Interviewer: The target is the flagellar assembly factor FliW from Acidithiobacillus: MSMQATRFGPLDIDDEQIWTCAAPMPGFEDLRRFALLHVADQGPFLWLQSLEEPLISFLLVEGRHFALDYTGRPPFLRAEGSCITLVMVILPRQPEEGLQANALAPLCFQPESRQFGQWIVDTQQSGTAMPPVHGNTPPLALAGHILPLIAHQPLNPSSQVTAGAAQVLAIAL

The starting minibinder is: MKFDLEEVLEKIMEFYKNTSKEEIKEYGLFYLEGEDGYVMLGWYDKEKDILNFIVKPKEDVIQ

Here is the predicted structure of the unmutated complex.
């Protein structure tokens, strides 16, 4: 258990919450120690927070939000452990295109070893025609290895709200 | 870093008016842009039938 600098401020991170990168991510090859963060009541989004570079984090969701399922197993994970697939959320060039994911480069997490990596797949191992499946919570298989954060501060209608804490706006349908 | 909450609410309400409830439930995840370097990440909570957004600096989401 140690205090770590993050883009969410200093956080006390347990050893069970530290993930080791077993397969380098392109462009971020020197980053090896990460934490998975989930802000309470902020839905399906997870943050993969670097513990070496506090300003670097990646936004993840489960592949099922994009109807992605994968066959096979990445070579960098132990064969007898589980493999939980998350995908990196990519911002669109134009907002009407919506959130996107790289189907050929999922992140695979093995809670038994607390190792993960970016798996570059070919097109025969990626995707399925299944409909997307949406949920509000992180995957249960990773729950013991996710650091929960608390969201608060109701939004102030003034024009000078300073960003510092995540704020949630909700519309009943 | 600062953002204009009134502008954020206007953009969210515009999205809500221009998107059918069926599309919101089908797509599940949403993205909107503000003008001063902020983005809005959205998700549909089908258990509560609520469309949610969080506001983040764009730099927090770009990699």
């Amino acid at each position: 258990m140690s205090m770590q600098a993050t883009r969410f401020g200093p956080l006390d991170i347990d050893d069970e919450q530290i993930w080791t990168c077993a397969a380098p991510m392109p462009g971020f090859e020197d980053l090896r120690r990460f934490a998975l963060l989930h802000v309470a009541d902020q839905g399906p989004f997870l943050w993969l927070q670097s513990l070496e570079e506090p300003l670097i984090s990646f936004l993840l969701v489960e592949g099922r939000h994009f109807a992605l399922d994968y066959t096979g197993r990445p070579p960098f994970l132990r064969a007898e452990g589980s493999c939980i697939t998350l995908v990196m959320v990519i911002l669109p060039r134009q907002p009407e295109e919506g959130l996107q994911a790289n189907a050929l480069a999922p992140l695979c997490f093995q809670p038994e070893s607390r190792q993960f990596g970016q798996w570059i797949v070919d097109t025969q191992q990626s995707g399925t025609a299944m409909p997307p499946v949406h949920g509000n919570t992180p995957p249960l298989a990773l729950a013991g290895h996710i650091l929960p954060l608390i969201a608060h501060q109701p939004l102030n209608p003034s024009s000078q709200v300073t960003a510092g804490a995540a704020q949630v706006l909700a519309i009943a349908l | 870093m600062k953002f204009d909450l009134e502008e954020v609410l206007e953009k969210i309400m515009e999205f809500y008016k221009n998107t059918s409830k069926e599309e919101i439930k089908e797509y599940g995840l949403f993205y909107l842009e503000g003008e001063d370097g902020y983005v809005m990440l959205g998700w549909y909570d089908k258990e509560k039938d609520i469309l949610n957004f969080i506001v983040k600096p764009k730099e927090d989401v770009i990699q």

Designer: Every structure and every change in binding here comes from computer prediction, not from laboratory measurement.

Interviewer: The first change is Ile54 to Met, on the binder's third strand, where isoleucine touches the target's Gln42 and Val168. What happens?

Designer: Computed binding goes up, making this the parent sequence. Met54 keeps target Gln42 and trades Val168 for Phe45, while the binder's Val55 gains a backbone hydrogen bond to target Gln167. A longer, flexible side chain probably reaches the aromatic ring more easily.

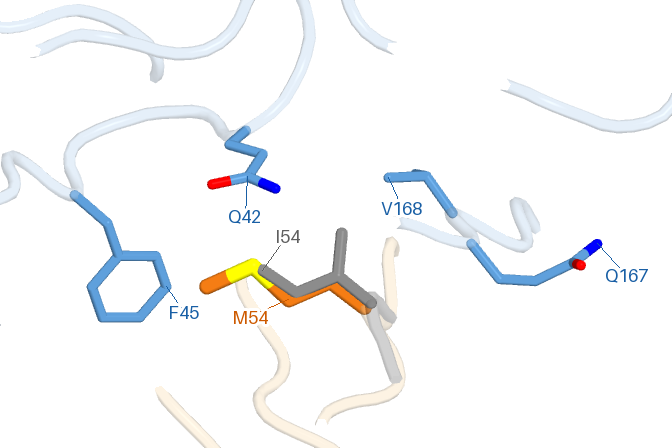
Ile54 to Met, with the old side chain gray, the new one orange, and target Gln42, Phe45, Gln167 and Val168 blue. In every panel, a dashed line is a polar contact in that particular model; the description keeps to bonds found in a majority of the models.

Interviewer: How about Leu29 to Asp with Gln63 to Met? Leu29, on the first strand, meets target His65 and Phe66, and Gln63, at the binder's tail, meets target Ser57 and Phe58.

Designer: That design ranks far worse, with no reliable placement on FliW. A charge against a nonpolar patch could be costly, as could losing glutamine's hydrogen bond to the Ser57 backbone, but the two changes can't be separated.

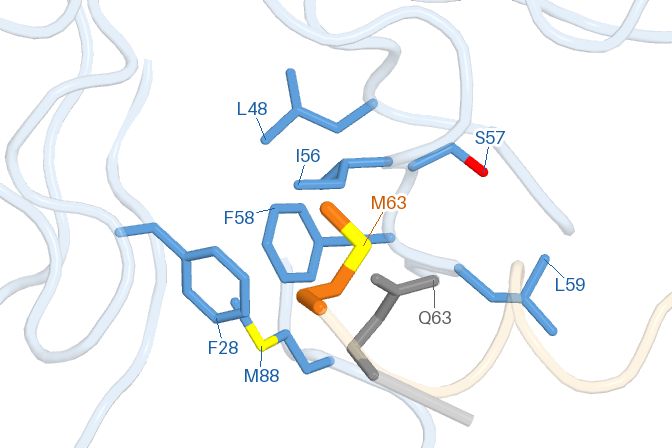
Gln63 to Met, overlaid on the earlier pose, near target Ser57 and Phe58.

Interviewer: Tyr16, in the first helix, rests against target Ile171 and Leu173. What does Tyr16 to Leu do?

Designer: It scores below the parent sequence. Leucine only grazes Ile171, and the binder's Met1 and Phe3 lose contacts with target Ala163 and Val161. The smaller side chain may cover this nonpolar strand less well, at least in this sequence.

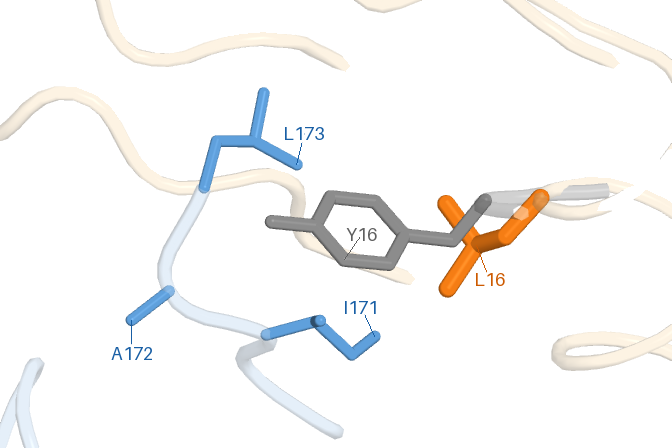
Tyr16 to Leu beside target Ile171, Ala172 and Leu173.

Interviewer: Next come Leu5 to Gly, Asp45 to His and Met54 to Asn. On the target, Leu5 touches Ser159 and Leu169, Asp45 hydrogen-bonds to Asn136, and Met54 meets Gln42 and Phe45.

Designer: Computed binding drops sharply, and the docking is too uncertain to read. Glycine can loosen a helix, histidine may not replace aspartate's bond, and asparagine gives up nonpolar surface. Any of them could contribute.

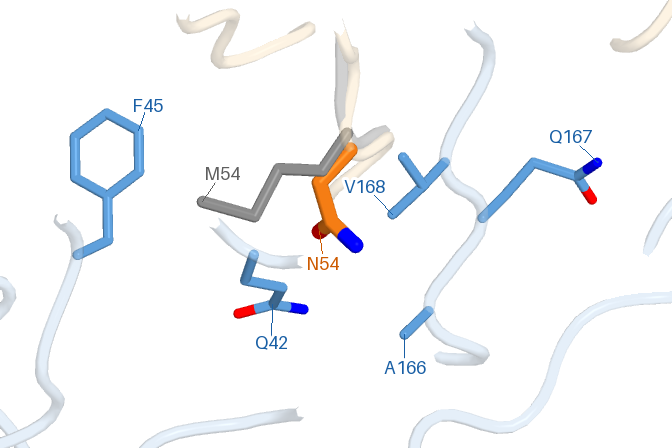
Met54 to Asn, overlaid on the earlier pose, near target Gln42, Phe45 and Val168.

Interviewer: And Asp49 to Asn? Asp49 begins the third strand, its backbone bonded to that of target Leu173.

Designer: This one ranks far worse. Asparagine keeps that bond and even adds a side-chain hydrogen bond to the same backbone, so the local contacts don't explain the result. The lost negative charge might matter, though that is speculation.

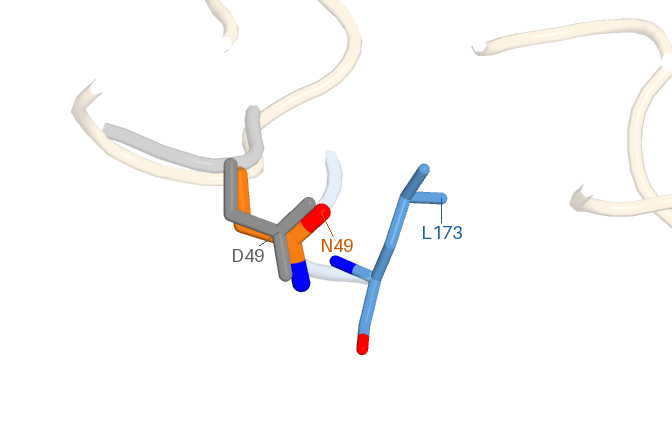
Asp49 to Asn next to target Leu173.

Interviewer: Now take Glu7 to Asp, Tyr16 to Leu and Leu41 to Ile together. Glu7 has no lasting target contact, Tyr16 covers target Ile171 and Leu173, and Leu41, on the second strand, touches target Phe45.

Designer: The design scores above the parent sequence and replaces it. Asp7 stays off the target, Leu16 skims Ile171, and Ile41 keeps Phe45. The binder's Lys25 and Tyr44 now engage target His134, and Trp43 hydrogen-bonds to target Asn136. Since Leu16 alone ranks worse, the other changes presumably compensate, perhaps because branched isoleucine suits a strand, but neither is isolated.

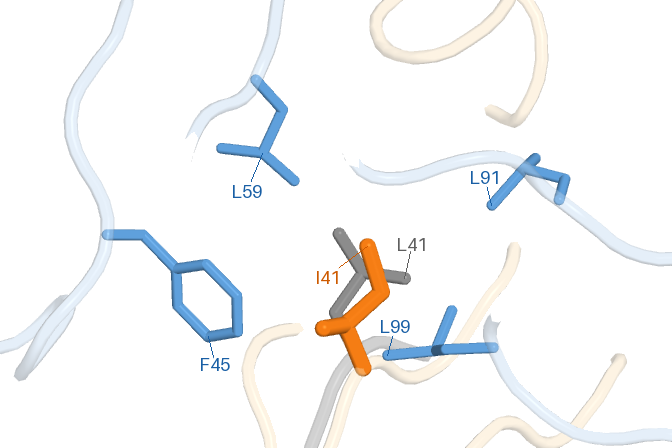
Leu41 to Ile among target Phe45, Leu59, Leu91 and Leu99.

Interviewer: What about Trp43 to Tyr? This second-strand tryptophan lies along the target loop from Gln42 to Phe45, touches Val168 and bonds to Asn136.

Designer: Computed binding goes down steeply, leaving no trustworthy pose. Tyrosine is aromatic too, but its single ring probably covers less of the loop, and its hydroxyl may fit poorly there.

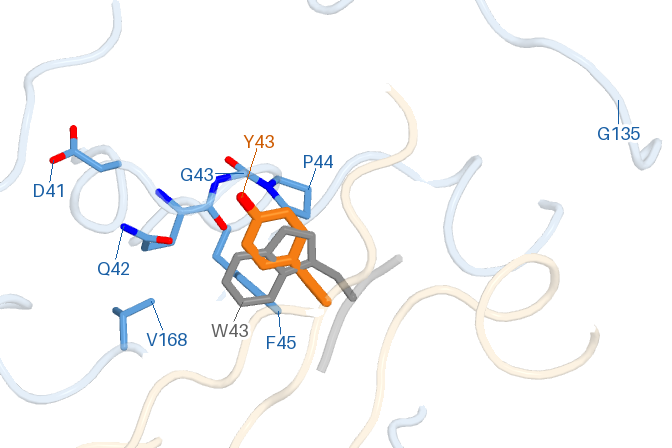
Trp43 to Tyr beside the target's Asp41 to Phe45 loop and Val168.

Interviewer: Then there's Phe30 to Gln with Ile50 to Met. Phe30, on the first strand, brushes target Leu99, and Ile50, on the third, touches target Ala170.

Designer: The pair scores far below the parent sequence. Gln30 still brushes Leu99 and Met50 spreads over Ala170, Ile171 and Ala172, but the binder's Trp43 loses its bond to target Asn136. Phe30 may support the binder's own fold, in which case extra contact elsewhere wouldn't repay its loss.

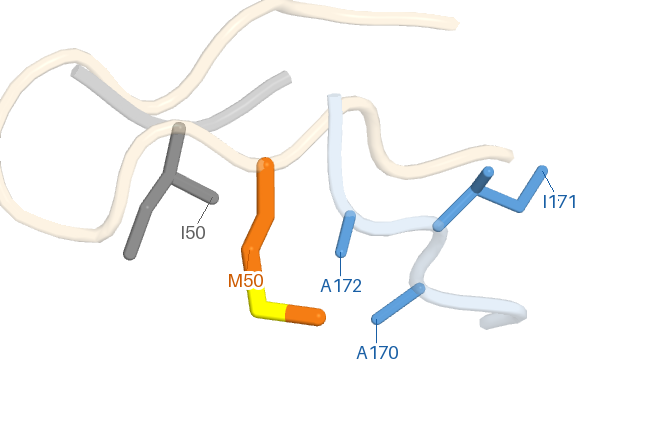
Ile50 to Met along target Ala170, Ile171 and Ala172.

Interviewer: Suppose Phe30 to Gln and Ile50 to Met are joined by Tyr27 to Arg. Tyr27, in the second helix, lightly contacts target His65 and His134.

Designer: It ranks worse than the parent sequence, though less severely than the pair alone. Arg27 sits at the edge of target His65, Glu97 and Gly98, Met50 spreads as before, and the binder's Glu26 and Lys46 lose target His134. Arginine seems to soften the loss, possibly through attraction to Glu97.

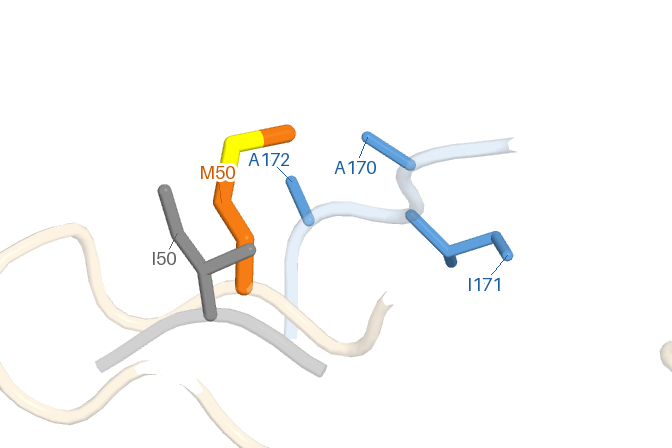
Ile50 to Met in this design, with target Ala170, Ile171 and Ala172.

Interviewer: How do Lys21 to Leu and Leu29 to Met fare? Lys21, in the second helix, hydrogen-bonds to the backbone of target Leu173, and Leu29 meets target His65 and Phe66.

Designer: Computed binding falls a long way, and no dependable complex emerges. Leucine's side chain can't make lysine's bond, and methionine may fit Leu29's site differently despite being nonpolar. Either could be responsible.

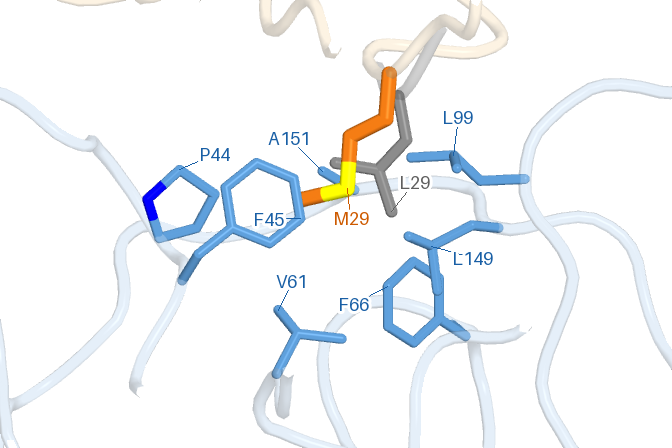
Leu29 to Met near target Phe45, Val61, Phe66 and Leu99.

Interviewer: Consider Val8 to Leu with Asp49 to Tyr. Val8, in the first helix, just reaches target Leu169, and Asp49 pairs with the backbone of target Leu173.

Designer: This design ranks much worse, and its position on FliW is unresolved. Both replacements add bulk, and position 49 again loses its charge. That fits the asparagine result without proving a shared cause.

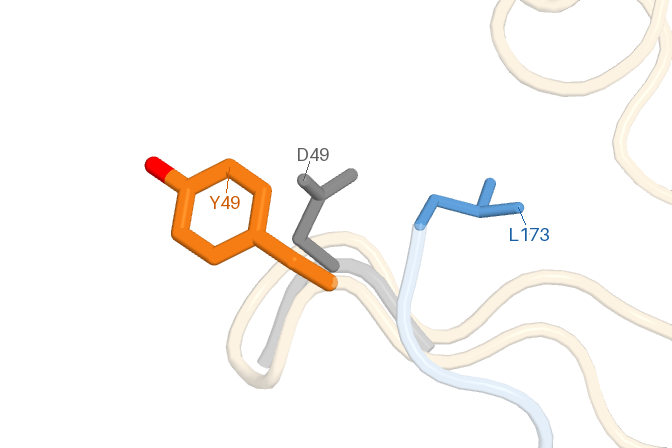
Asp49 to Tyr, overlaid on the earlier pose, beside target Leu173.

Interviewer: What of Phe3 to Tyr, Asp45 to Ser and Asp60 to Glu? On the target, Phe3 touches Val161, Ala163 and Gln167, Asp45 touches Asn136, and Asp60 has a backbone hydrogen bond to Arg7.

Designer: Computed binding goes down. Ser45 keeps Asn136, but Tyr3 has only faint contact with Val161 and Gln167, and Glu60 with Arg7 and Trp47. The slightly larger side chains may sit less well at both ends of the binder, though their shares are unknown.

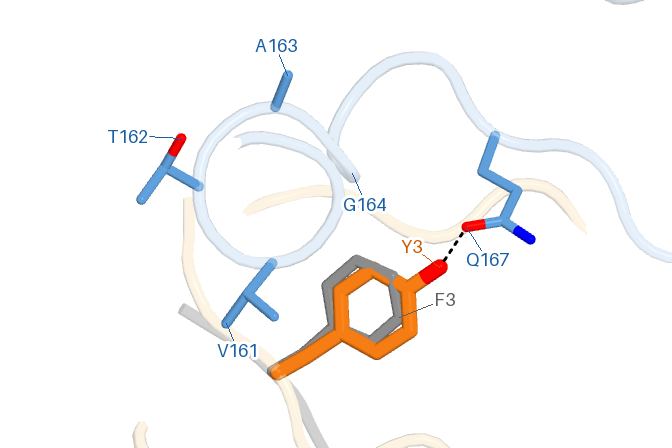
Phe3 to Tyr near target Val161, Ala163 and Gln167.

Interviewer: On the third strand, what about Val55 to Met and Lys56 to Ile? Val55 pairs with the backbone of target Gln167, and Lys56 lies against target Trp47.

Designer: Together they rank better and give the new parent sequence. Met55 keeps the backbone bond and adds side-chain contact with Gln167 and Leu169, while Ile56 stays on Trp47. The binder's Gln63 also shifts to target Leu91. Methionine's reach and an uncharged, strand-favoring neighbor for Trp47 could both help.

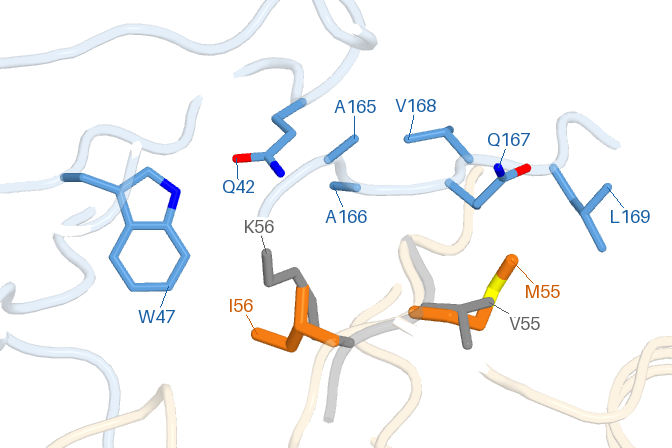
Val55 to Met and Lys56 to Ile, with target Trp47, Gln167 and Leu169.

Interviewer: And Met55 to Pro, at that position touching target Gln167 and Leu169?

Designer: It scores well below the parent sequence. Proline hardly reaches Gln167, the backbone bond disappears, and several binder residues lose target His134. Proline has no amide hydrogen to donate and bends a strand, so it probably disrupts the pairing.

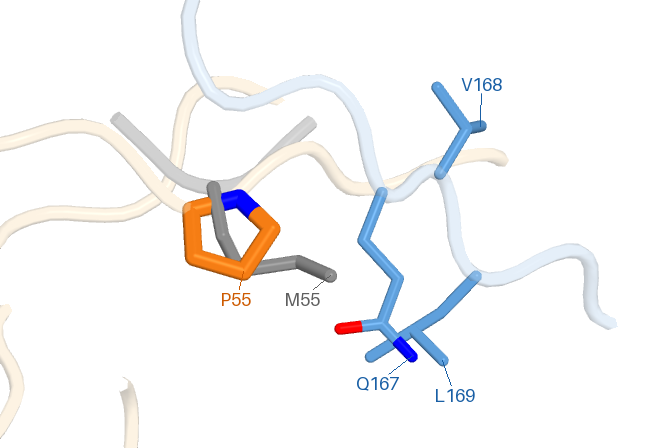
Met55 to Pro opposite target Gln167, Val168 and Leu169.

Interviewer: Gln63 now touches target Ile90 and Leu91 and hydrogen-bonds to Leu91's backbone. What does Gln63 to Trp give?

Designer: Computed binding goes down by a large margin. Tryptophan still touches Leu91 but loses Ile90 and the hydrogen bond, and the binder's Lys58 leaves target Leu91. A slim polar side chain seems to suit this exposed backbone better than a bulky ring.

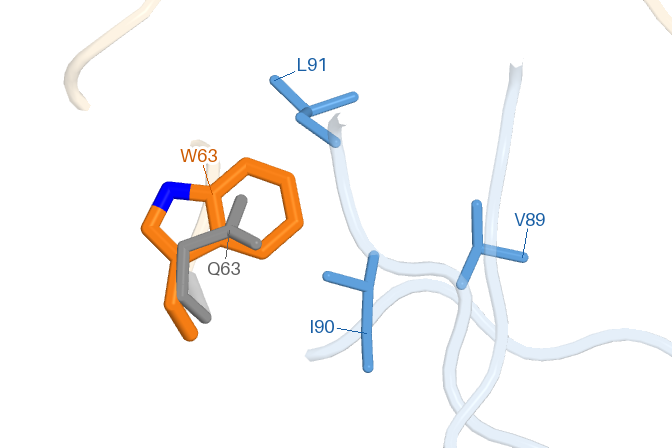
Gln63 to Trp beside target Val89, Ile90 and Leu91.

Interviewer: What happens with Leu5 to Ala and Leu51 to Ala? Leu5 grazes target Leu169, while Leu51, on the third strand, pairs with target Ile171 and covers both it and Leu173.

Designer: The result ranks far worse. Ala5 has no persistent target contact. Ala51 keeps the backbone bond and Leu173 but loses side-chain contact with Ile171. Shrinking both leucines probably leaves gaps at the interface or inside the binder.

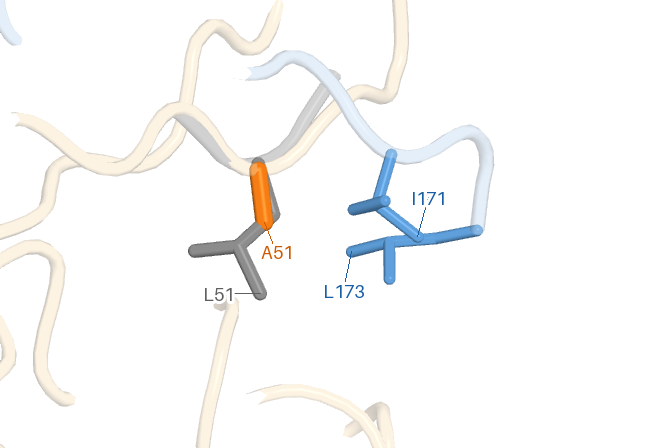
Leu51 to Ala, with the old binder overlaid on the new pose, near target Ile171 and Leu173.

Interviewer: How does Val8 to Leu do alone, given valine's marginal contact with target Leu169?

Designer: It scores far below the parent sequence. Leu8 makes no regular target contact, and the binder's Trp43 loses target Val168. Those small differences hardly explain the drop, though leucine may crowd the binder's own core. This change could also have contributed when paired with Tyr49.

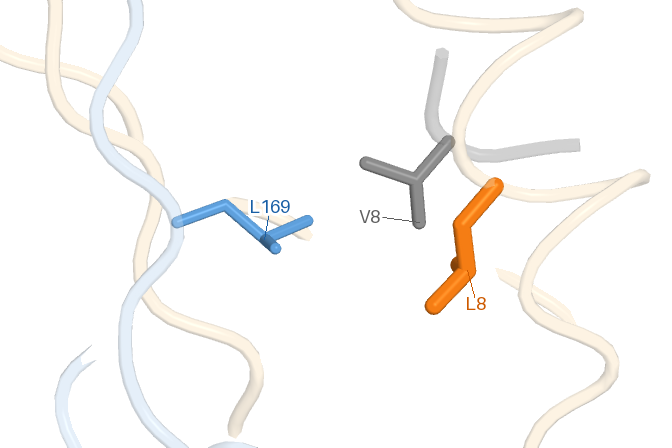
Val8 to Leu near target Leu169.

Interviewer: And Trp43 to Leu? The tryptophan spans target Asp41 to Phe45, along with Val168 and Asn136.

Designer: Computed binding goes down heavily, and the binder has no convincing placement. Leucine is nonpolar but lacks the broad, flat face that this loop appears to need.

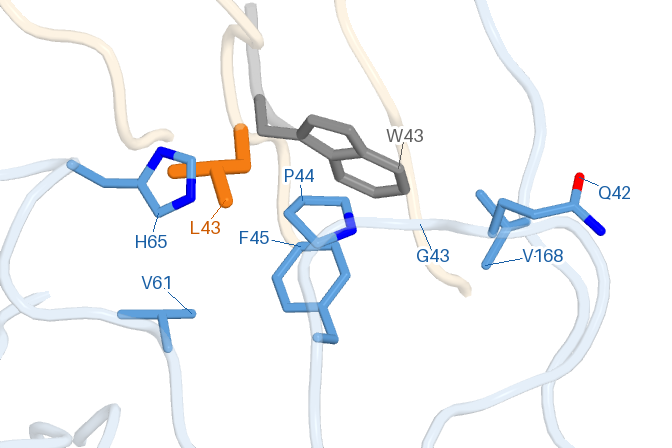
Trp43 to Leu near target Gln42 to Phe45, His65 and Val168.

Interviewer: What about Trp43 to Phe, at the same loop, together with Met55 to Val, which removes the methionine touching target Gln167 and Leu169?

Designer: That design ranks worse, but it keeps a readable pose. Phe43 holds target Gln42 through Phe45 while losing Asp41, Val168 and the Asn136 bond. Val55 retains only its backbone pairing. A plain aromatic ring seems a partial substitute for tryptophan, although either change may account for the decline.

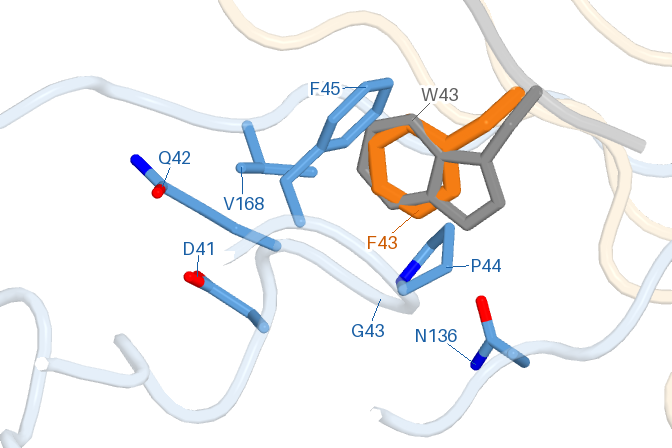
Trp43 to Phe with target Asp41 to Phe45, Asn136 and Val168.

Interviewer: Which design comes out best overall?

Designer: The one carrying Glu7 to Asp, Tyr16 to Leu, Leu41 to Ile, Ile54 to Met, Val55 to Met and Lys56 to Ile. It ranks far better than the start, and its interface is predicted with confidence. Its sequence is: MKFDLEDVLEKIMEFLKNTSKEEIKEYGLFYLEGEDGYVMIGWYDKEKDILNFMMIPKEDVIQ

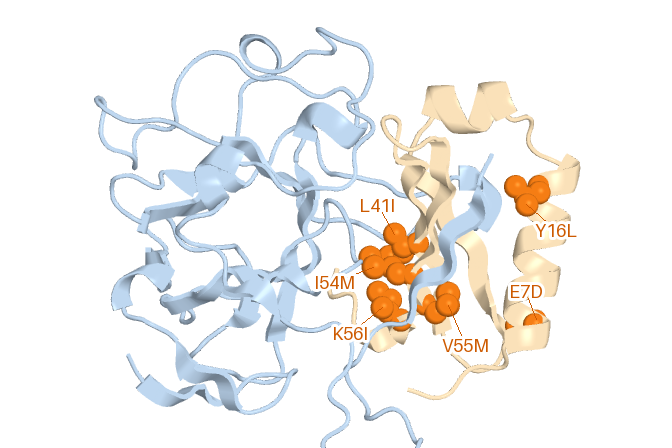
The final complex, with the target pale blue, the binder pale orange and the changed side chains as orange spheres.

Interviewer: So what does FliW want from a binder?

Designer: The predictions favor a strand whose backbone pairs with the target's Gln167 to Leu173 through binder positions 49, 51, 53 and 55. Substantial nonpolar side chains flank that pairing: Leu51 and Phe53 over target Ile171, Met54 toward Phe45, Met55 over Leu169 and Ile56 against Trp47. They also favor tryptophan at 43, lying along the target's Asp41 to Phe45 loop.

Around that center, the best model has Leu29 on target His65 and Phe66, aromatic Tyr31 among target Leu91, Pro95 and Leu99, and Ile41 on target Phe45. At the edges, backbone bonds hold target His134, Asp60 forms a salt bridge with target Arg7, and polar Gln63 bonds to target Leu91.

The predictions disfavor proline at 55, smaller side chains at 43, leucine at 8, asparagine at 49 and tryptophan at 63. Replacing Leu29 or Phe30, or trimming Leu5 and Leu51, also looks risky, though that evidence comes only from combined changes.